Student: The target is the endoribonuclease YbeY from an unclassified Chlamydiota bacterium.

Target sequence: MHIHIFNEQSDLPIHSSQVKHLILFVLETFKKKYDEMSVYFVSEEKICAMHQTFFDDPTSTDCISFPMDNENDLGYTILGEIFVCPKAAIDYANAQKKDVFEELSHYVVHGMLHLLGFRDDQEKLKKEMFKKQQSIINKLKTKKLLLAKSQ

Starting minibinder: QKKEREEKKREMLQQIVDFRLEFTTKPLRKKMKENGEDEEDEEELKELIEKLRPRYFNYMKENGPSTSKRGQ

In silico complex, binder last:
Amino acid sequence: MHIHIFNEQSDLPIHSSQVKHLILFVLETFKKKYDEMSVYFVSEEKICAMHQTFFDDPTSTDCISFPMDNENDLGYTILGEIFVCPKAAIDYANAQKKDVFEELSHYVVHGMLHLLGFRDDQEKLKKEMFKKQQSIINKLKTKKLLLAKSQ
Amino acid sequence: QKKEREEKKREMLQQIVDFRLEFTTKPLRKKMKENGEDEEDEEELKELIEKLRPRYFNYMKENGPSTSKRGQ
Repeated sequence: MHIHIFNEQSDLPIHSSQVKHLILFVLETFKKKYDEMSVYFVSEEKICAMHQTFFDDPTSTDCISFPMDNENDLGYTILGEIFVCPKAAIDYANAQKKDVFEELSHYVVHGMLHLLGFRDDQEKLKKEMFKKQQSIINKLKTKKLLLAKSQ
Repeated sequence: QKKEREEKKREMLQQIVDFRLEFTTKPLRKKMKENGEDEEDEEELKELIEKLRPRYFNYMKENGPSTSKRGQ
């Protein structure tokens, strides 16, 4: 599987191997296999511009995820793209007195769940998705696979 | 203006799709070259990509993107 990590910001250090191991664990948990995906870590300025463009809302957001159509003649499967804002993780974690890298891990997992078909546009679905997200975060923590400042 | 936003949305979405298709086919093109495939096979692959591009574009318009923020 090709997992592409693009770091376009300097607010928080990103270690590509940690992100790849986290993603592979999530996929293993769902017993899913894909040929490719991408994760972009972007500035608050860029995520706000994307949020304005796609959702008519210029305020910050945690992540934006783009699904991909896998019904093609190549037999090559793409999970999709996740754009994640580390600055949003910093602000939230500081306000809640929580670990920033655990919060960043939440954003990556949340984006993965959207790409895997989970929805949060109805209250029941939102609760199910959050419960699943928290369960995955707990397992990642036990396996020492959460994102961290140092490798 | 709403028209300017929709034009920018289309442009950003097109860039994402174009980049994904170009990058995704790179390993397949390398495998084809290693197996002794010629330039005609590369043209056929490019034609397939150009058929897939509007499918990926329309799929994302219909099914995404999704956004999320804690506390909302």

Tutor: All the structures and binding effects we discuss are computed predictions, not measurements.

Student: The first candidate puts threonine in place of Lys8 and glutamine in place of Met12 in the binder's first helix, and threonine in place of Leu52 in its second. What happens?

Tutor: It scores far below the start, with no reliable pose. Met12 originally rests against the target's Met50, Thr53 and Phe54, a largely greasy patch that may suit polar glutamine poorly. Lys8 also meets Thr53, while Leu52 only grazes the target, but no replacement can be blamed alone.

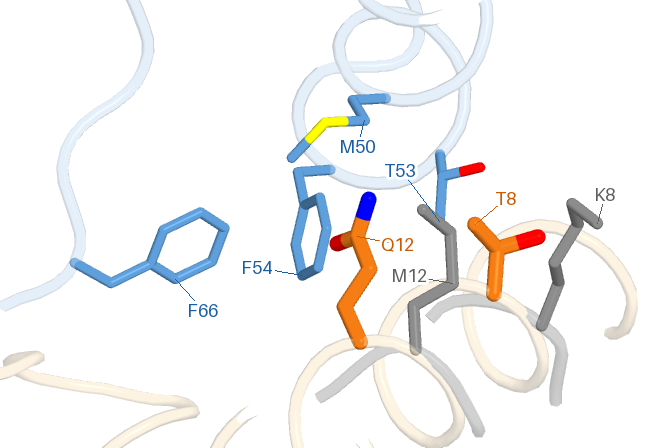
Glutamine in place of Met12 and threonine in place of Lys8, overlaid on the earlier pose near target Met50, Thr53 and Phe54, with old side chains gray, new ones orange and target residues blue. Only one of the repeated predictions is pictured each time, with dashes for its possible hydrogen bonds; only those that persist from model to model count as bonds in the text.

Student: What about tyrosine in place of Arg5, isoleucine in place of Leu13 and lysine in place of Leu28, all in the first helix?

Tutor: The model finds this less likely to bind and cannot place it with confidence. Arg5 normally hydrogen-bonds to the backbone of target Thr53, Leu13 touches target Phe54, and Leu28 has no lasting partner. The cause is unresolved.

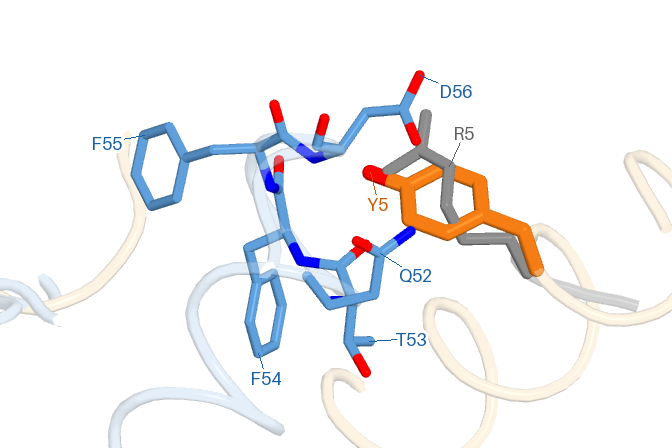
Tyrosine in place of Arg5, overlaid on the earlier pose beside target Thr53 and Asp56.

Student: And arginine in place of Lys9, leucine in place of Tyr56 in the second helix, and alanine in place of Pro65 in the following loop?

Tutor: That comes out behind in the prediction, and the binder shifts. Arg9 loses the target's Thr53 and Phe54, though Leu56 keeps target Met68. Proline's ring nestles among target Phe54, Phe55, Ile64 and Phe66; alanine reaches only Phe55 and Phe66, perhaps underfilling this hydrophobic site.

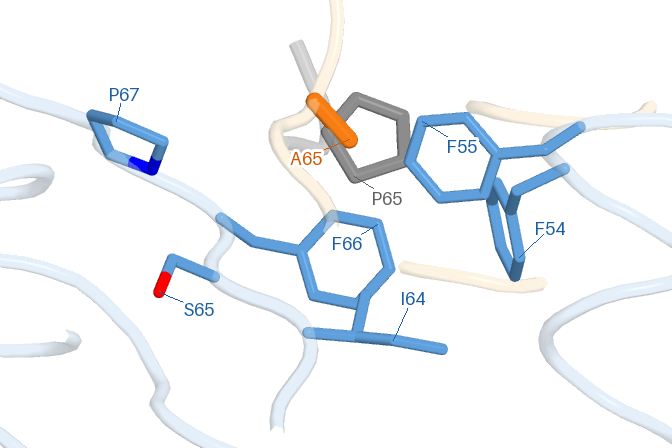
Alanine in place of Pro65, by target Phe54, Phe55, Ile64 and Phe66.

Student: Suppose we take serine in place of Arg20 and isoleucine in place of Thr24 in the first helix, with phenylalanine in place of Tyr56?

Tutor: These are predicted to be tolerated, with no gain, so the start remains the working design. Ser20 trades a salt bridge to target Glu81 for a hydrogen bond. Possibly compensating, Ile24 meets target Glu36 and Tyr76, and Phe56 adds target Asp69 and Ile78.

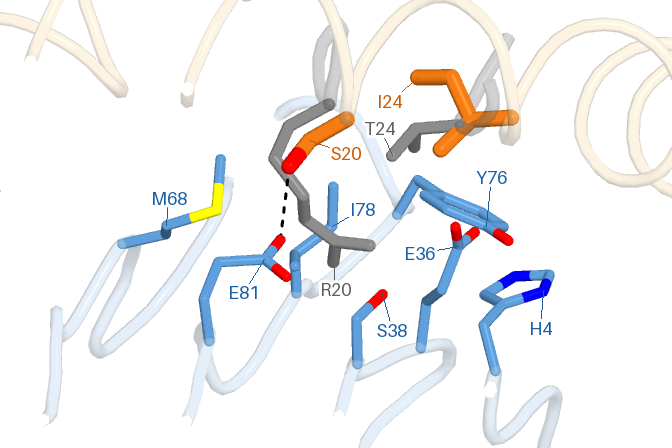
Serine in place of Arg20 and isoleucine in place of Thr24, near target Glu36, Tyr76 and Glu81.

Student: How about tyrosine in place of Lys9, asparagine in place of Leu13 and, in the binder's tail, glutamine in place of Lys69?

Tutor: By the model, binding becomes much less likely, and no dependable pose emerges. Asparagine puts a polar group where leucine covers target Phe54, and glutamine removes a positive charge beside target Asp62. Either could hurt, as could tyrosine's bulk.

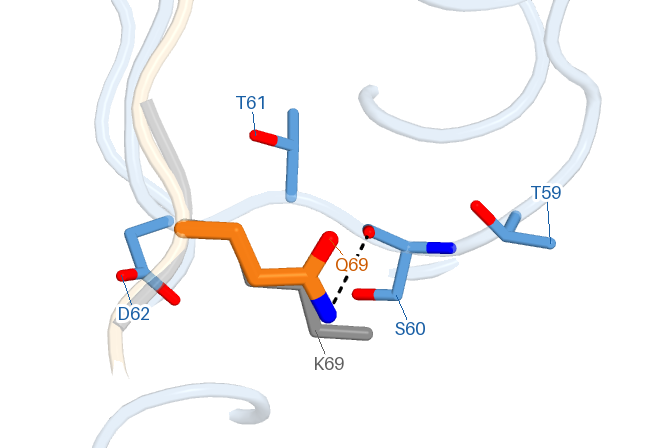
Glutamine in place of Lys69, near target Ser60, Thr61 and Asp62.

Student: What does asparagine in place of Tyr56 do alone?

Tutor: It is predicted to be severely damaging, leaving the pose uncertain. Tyrosine lies against the target's Met68. Since the phenylalanine candidate holds up, the hydrophobic ring probably matters more than the hydroxyl.

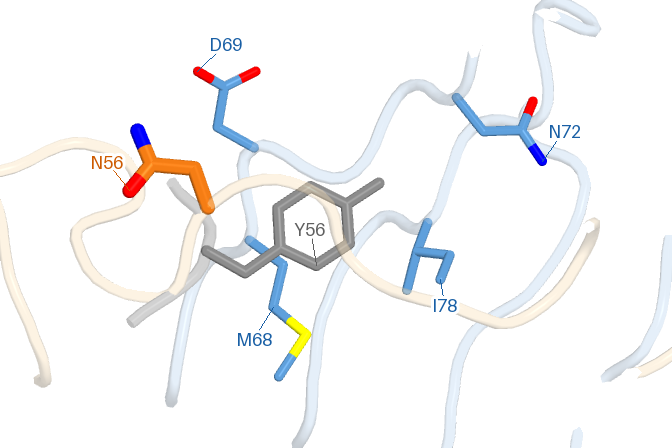
Asparagine in place of Tyr56, beside target Met68 and Ile78.

Student: And glutamine in place of Arg20?

Tutor: It scores level with the working design. The salt bridge to target Glu81 goes, but glutamine still touches target Met68 and hydrogen-bonds to the backbone of Pro67. Here the charge seems dispensable.

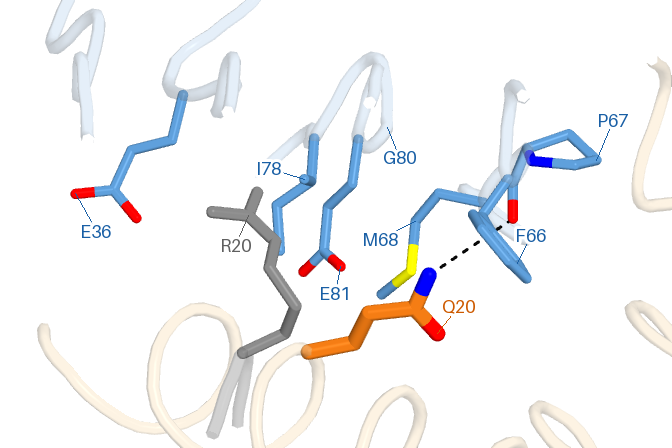
Glutamine in place of Arg20, near target Pro67, Met68 and Glu81.

Student: Next is valine in place of Ile16 in the first helix, tryptophan in place of Tyr59 in the second, and glycine in place of Lys69.

Tutor: That falls far behind in the prediction, without a trustworthy pose. Ile16 ordinarily contacts target Phe66, and Tyr59 lies along target Pro67, Met68 and Asp69. Tryptophan might crowd that surface, or glycine loosen the tail, but their effects are entangled.

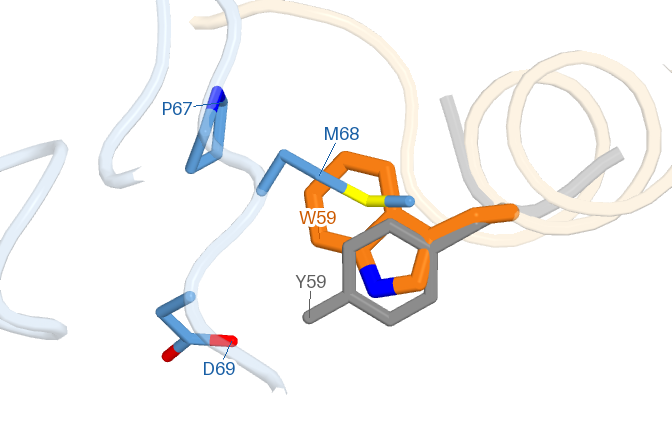
Tryptophan in place of Tyr59, by target Pro67, Met68 and Asp69.

Student: What of lysine in place of Arg55 in the second helix, valine in place of Tyr56, and tryptophan in place of Gln72 at the tail's tip?

Tutor: It scores below the working design. Lys55 loses the salt bridge to target Asp69. Trp72 finds target Tyr92 and Phe130 but gives up a backbone hydrogen bond to Lys126. Val56 still touches target Met68, yet every candidate so far without an aromatic ring there trails.

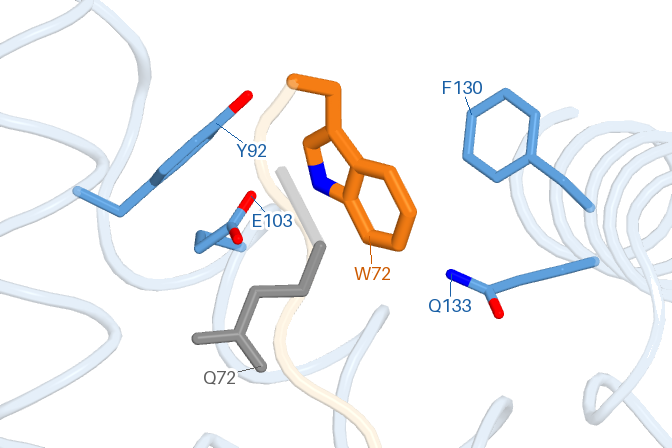
Tryptophan in place of Gln72, near target Tyr92 and Phe130, with the old binder overlaid on the new pose.

Student: Then aspartate in place of Lys8, glycine in place of Leu52, and glycine in place of Ser66 in the binder's short strand?

Tutor: The combination is predicted to be damaging. Asp8 hardly reaches target Thr53. Gly66 keeps the backbone pairing with target Ser65 but loses His114. Glycine's flexibility may also unsettle both helix and strand.

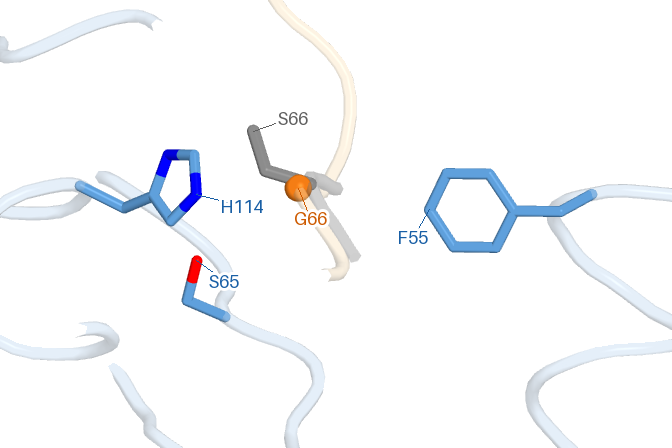
Glycine in place of Ser66, near target Ser65 and His114.

Student: How does the binder take glutamate in place of Arg5, lysine in place of Pro27 in the first helix, and lysine in place of Arg55?

Tutor: It is about as likely to bind, by the model. Both arginines' target contacts vanish, while Lys27 picks up target Tyr76. Neither arginine appears essential, although the new contact could mask a cost.

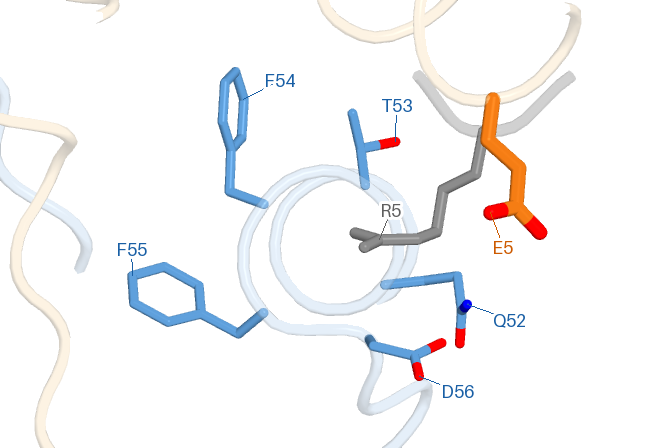
Glutamate in place of Arg5, near target Thr53 and Asp56.

Student: And histidine in place of Ser68, in the strand?

Tutor: It comes out behind, and the prediction settles on no clear pose. Ser68 pairs its backbone with target Asp62 and Cys63 and hydrogen-bonds to His110. A ring may be too bulky there.

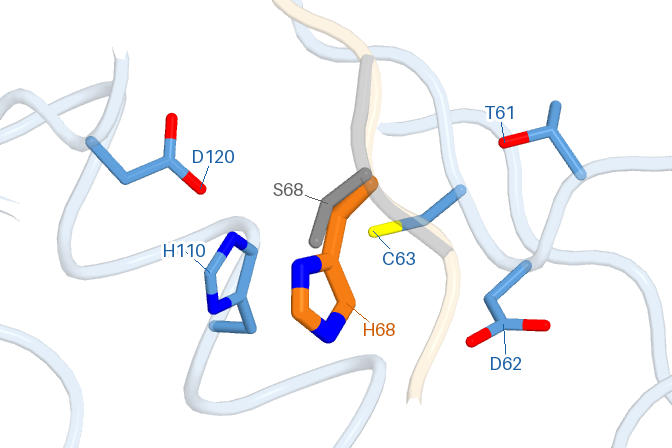
Histidine in place of Ser68, near target Asp62, Cys63 and His110.

Student: What about phenylalanine in place of Tyr56, isoleucine in place of Ser66 and aspartate in place of Ser68?

Tutor: This comes out ahead in the prediction and becomes the working design. Compact Asp68 preserves the backbone pairing and hydrogen-bonds to target His114 as well as His110, despite the like charge of target Asp120 nearby. Ile66, whose branched side chain suits strands, adds target Arg119, and Phe56 adds target Ile78. The credit can't be divided.

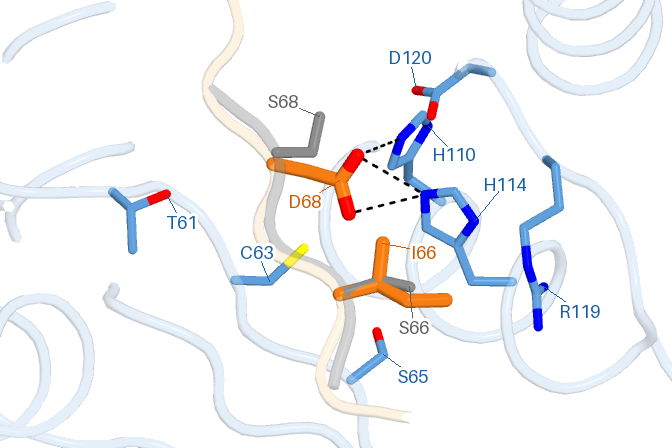
Aspartate in place of Ser68 and isoleucine in place of Ser66, near target His110, His114, Arg119 and Asp120.

Student: On that design, what does leucine in place of Met60 do in the second helix?

Tutor: It is predicted to be advantageous, and we carry it forward. Leucine keeps target Phe66 and lets go of Met68, while binder Arg20 gains hydrogen bonds to the backbone of target Phe66 and Pro67. The less flexible side chain may seat the helices better, though its own contacts don't explain the gain.

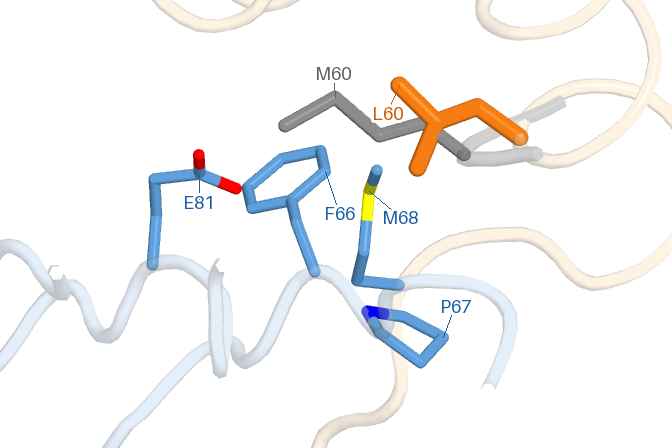
Leucine in place of Met60, near target Phe66 and Met68.

Student: And glutamine in place of Arg20 in this setting?

Tutor: Now it scores far below the working design. Glutamine keeps the hydrogen bond to target Pro67, but loses Ile78 and the Phe66 backbone, and its link to Glu81 is only a hydrogen bond. The revised interface seems to depend more on arginine's reach and charge: tolerance in one design need not transfer to another.

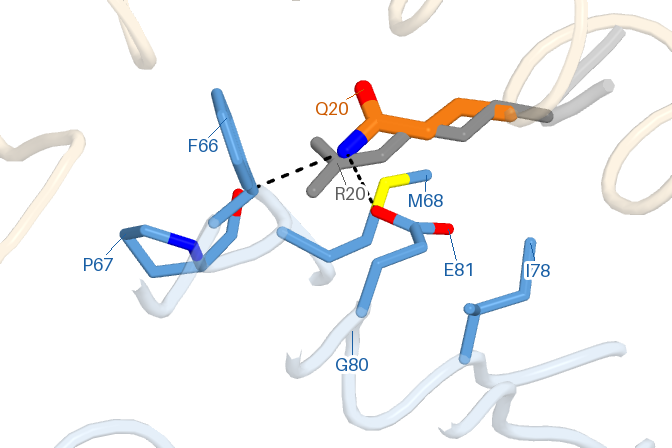
Glutamine in place of Arg20, near target Phe66, Pro67, Ile78 and Glu81.

Student: Consider isoleucine in place of Lys9, leucine in place of Phe23 and isoleucine in place of Pro27, along the first helix.

Tutor: The model rates this more likely to bind, making it the working design. Ile9 covers target Thr53 as well as Phe54. On the target's sheet, Leu23 keeps His4 and trades Glu36 and Ile78 for Phe6, while Ile27 moves from Tyr76 to His2 and Glu36. Nonpolar packing may help, as may removing a helix-disrupting proline, but none is isolated.

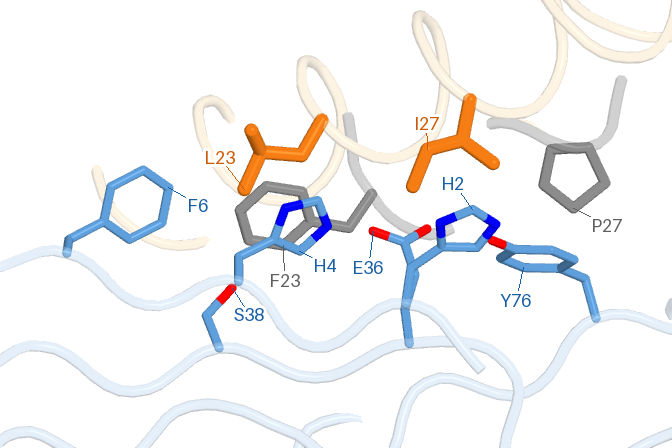
Leucine in place of Phe23 and isoleucine in place of Pro27, near target His2, His4, Phe6 and Glu36, with the old binder overlaid on the new pose.

Student: What follows from isoleucine in place of Leu13, valine in place of Ile16 and lysine in place of Tyr59?

Tutor: The prediction is essentially unchanged. Ile13 retains target Phe54 but loses Phe66, which Val16 still touches; Lys59 retains target Pro67 but loses Met68. Staying hydrophobic at 13 and 16 may be enough.

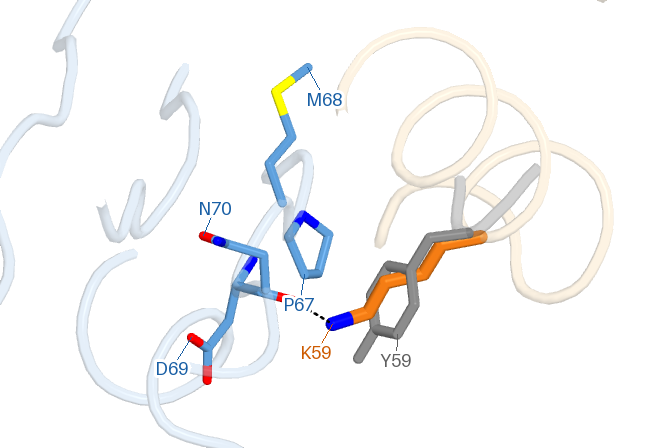
Lysine in place of Tyr59, by target Pro67 and Met68.

Student: And threonine in place of Glu4, early in the first helix?

Tutor: It scores about the same. Neither side chain makes lasting contact with the target.

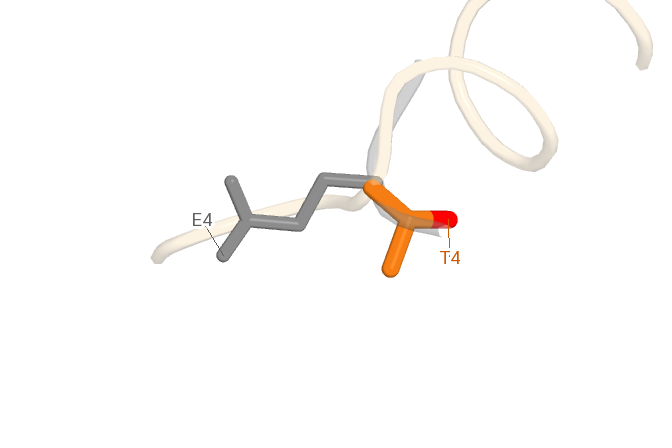
Threonine in place of Glu4, with no target residue close enough to show.

Student: What about lysine in place of Tyr59, glycine in place of Thr67 in the strand, and arginine in place of Lys69?

Tutor: They are predicted to be tolerated, without benefit. Gly67 loses threonine's hydrogen bonds to target Thr61 and Cys63. Perhaps offsetting that, Arg69 hydrogen-bonds to target Thr59 and Ser60, and Lys59 to the backbone of target Asp69.

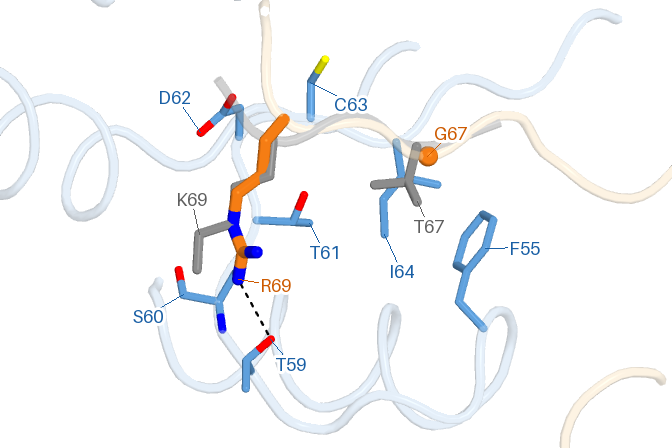
Arginine in place of Lys69 and glycine in place of Thr67, near target Thr59, Ser60, Thr61 and Cys63.

Student: Which design is best overall?

Tutor: The working design, carrying Ile9, Leu23, Ile27, Phe56, Leu60, Ile66 and Asp68. It scores far above the start, with a confidently predicted interface.

Final sequence: QKKEREEKIREMLQQIVDFRLELTTKILRKKMKENGEDEEDEEELKELIEKLRPRFFNYLKENGPITDKRGQ

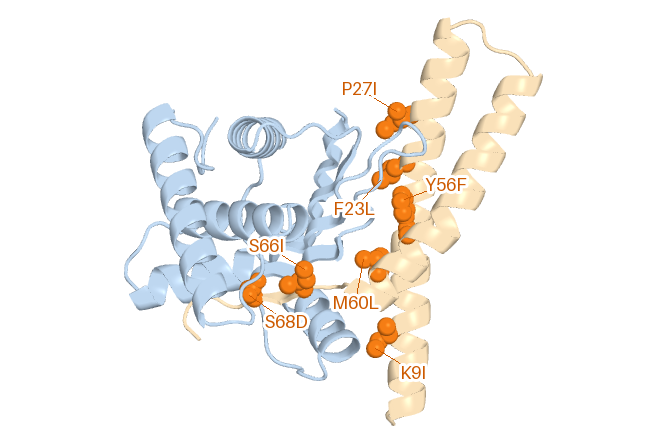
The final complex, with the target pale blue, the binder pale orange and side chains that differ from the start as orange spheres.

Student: So what does this target want from a binder?

Tutor: The predictions favor hydrophobic cover for the target's Phe54, Phe55 and Phe66, supplied by binder Ile9, Met12, Leu13, Ile16, Leu60 and Pro65. They favor an aromatic ring at binder position 56 against target Met68, and aliphatic residues at 23 and 27 on the target's sheet. In the final setting, binder Arg20 is preferred for reaching target Glu81.

The binder's strand pairs with the target's backbone, with Ile66 and a compact hydrogen-bonding residue, Asp68, facing target His114 and His110. Binder Arg70, never varied, forms a salt bridge with target Glu103. Binder positions 4, 5, 55 and 59 look more forgiving.

The clearest things to avoid, by the model, are asparagine at 56, histidine at 68 and, in the revised interface, glutamine at 20. Polar residues at 12 or 13 and glycine at 52 or 66 also look unfavorable, though they appear only alongside other replacements.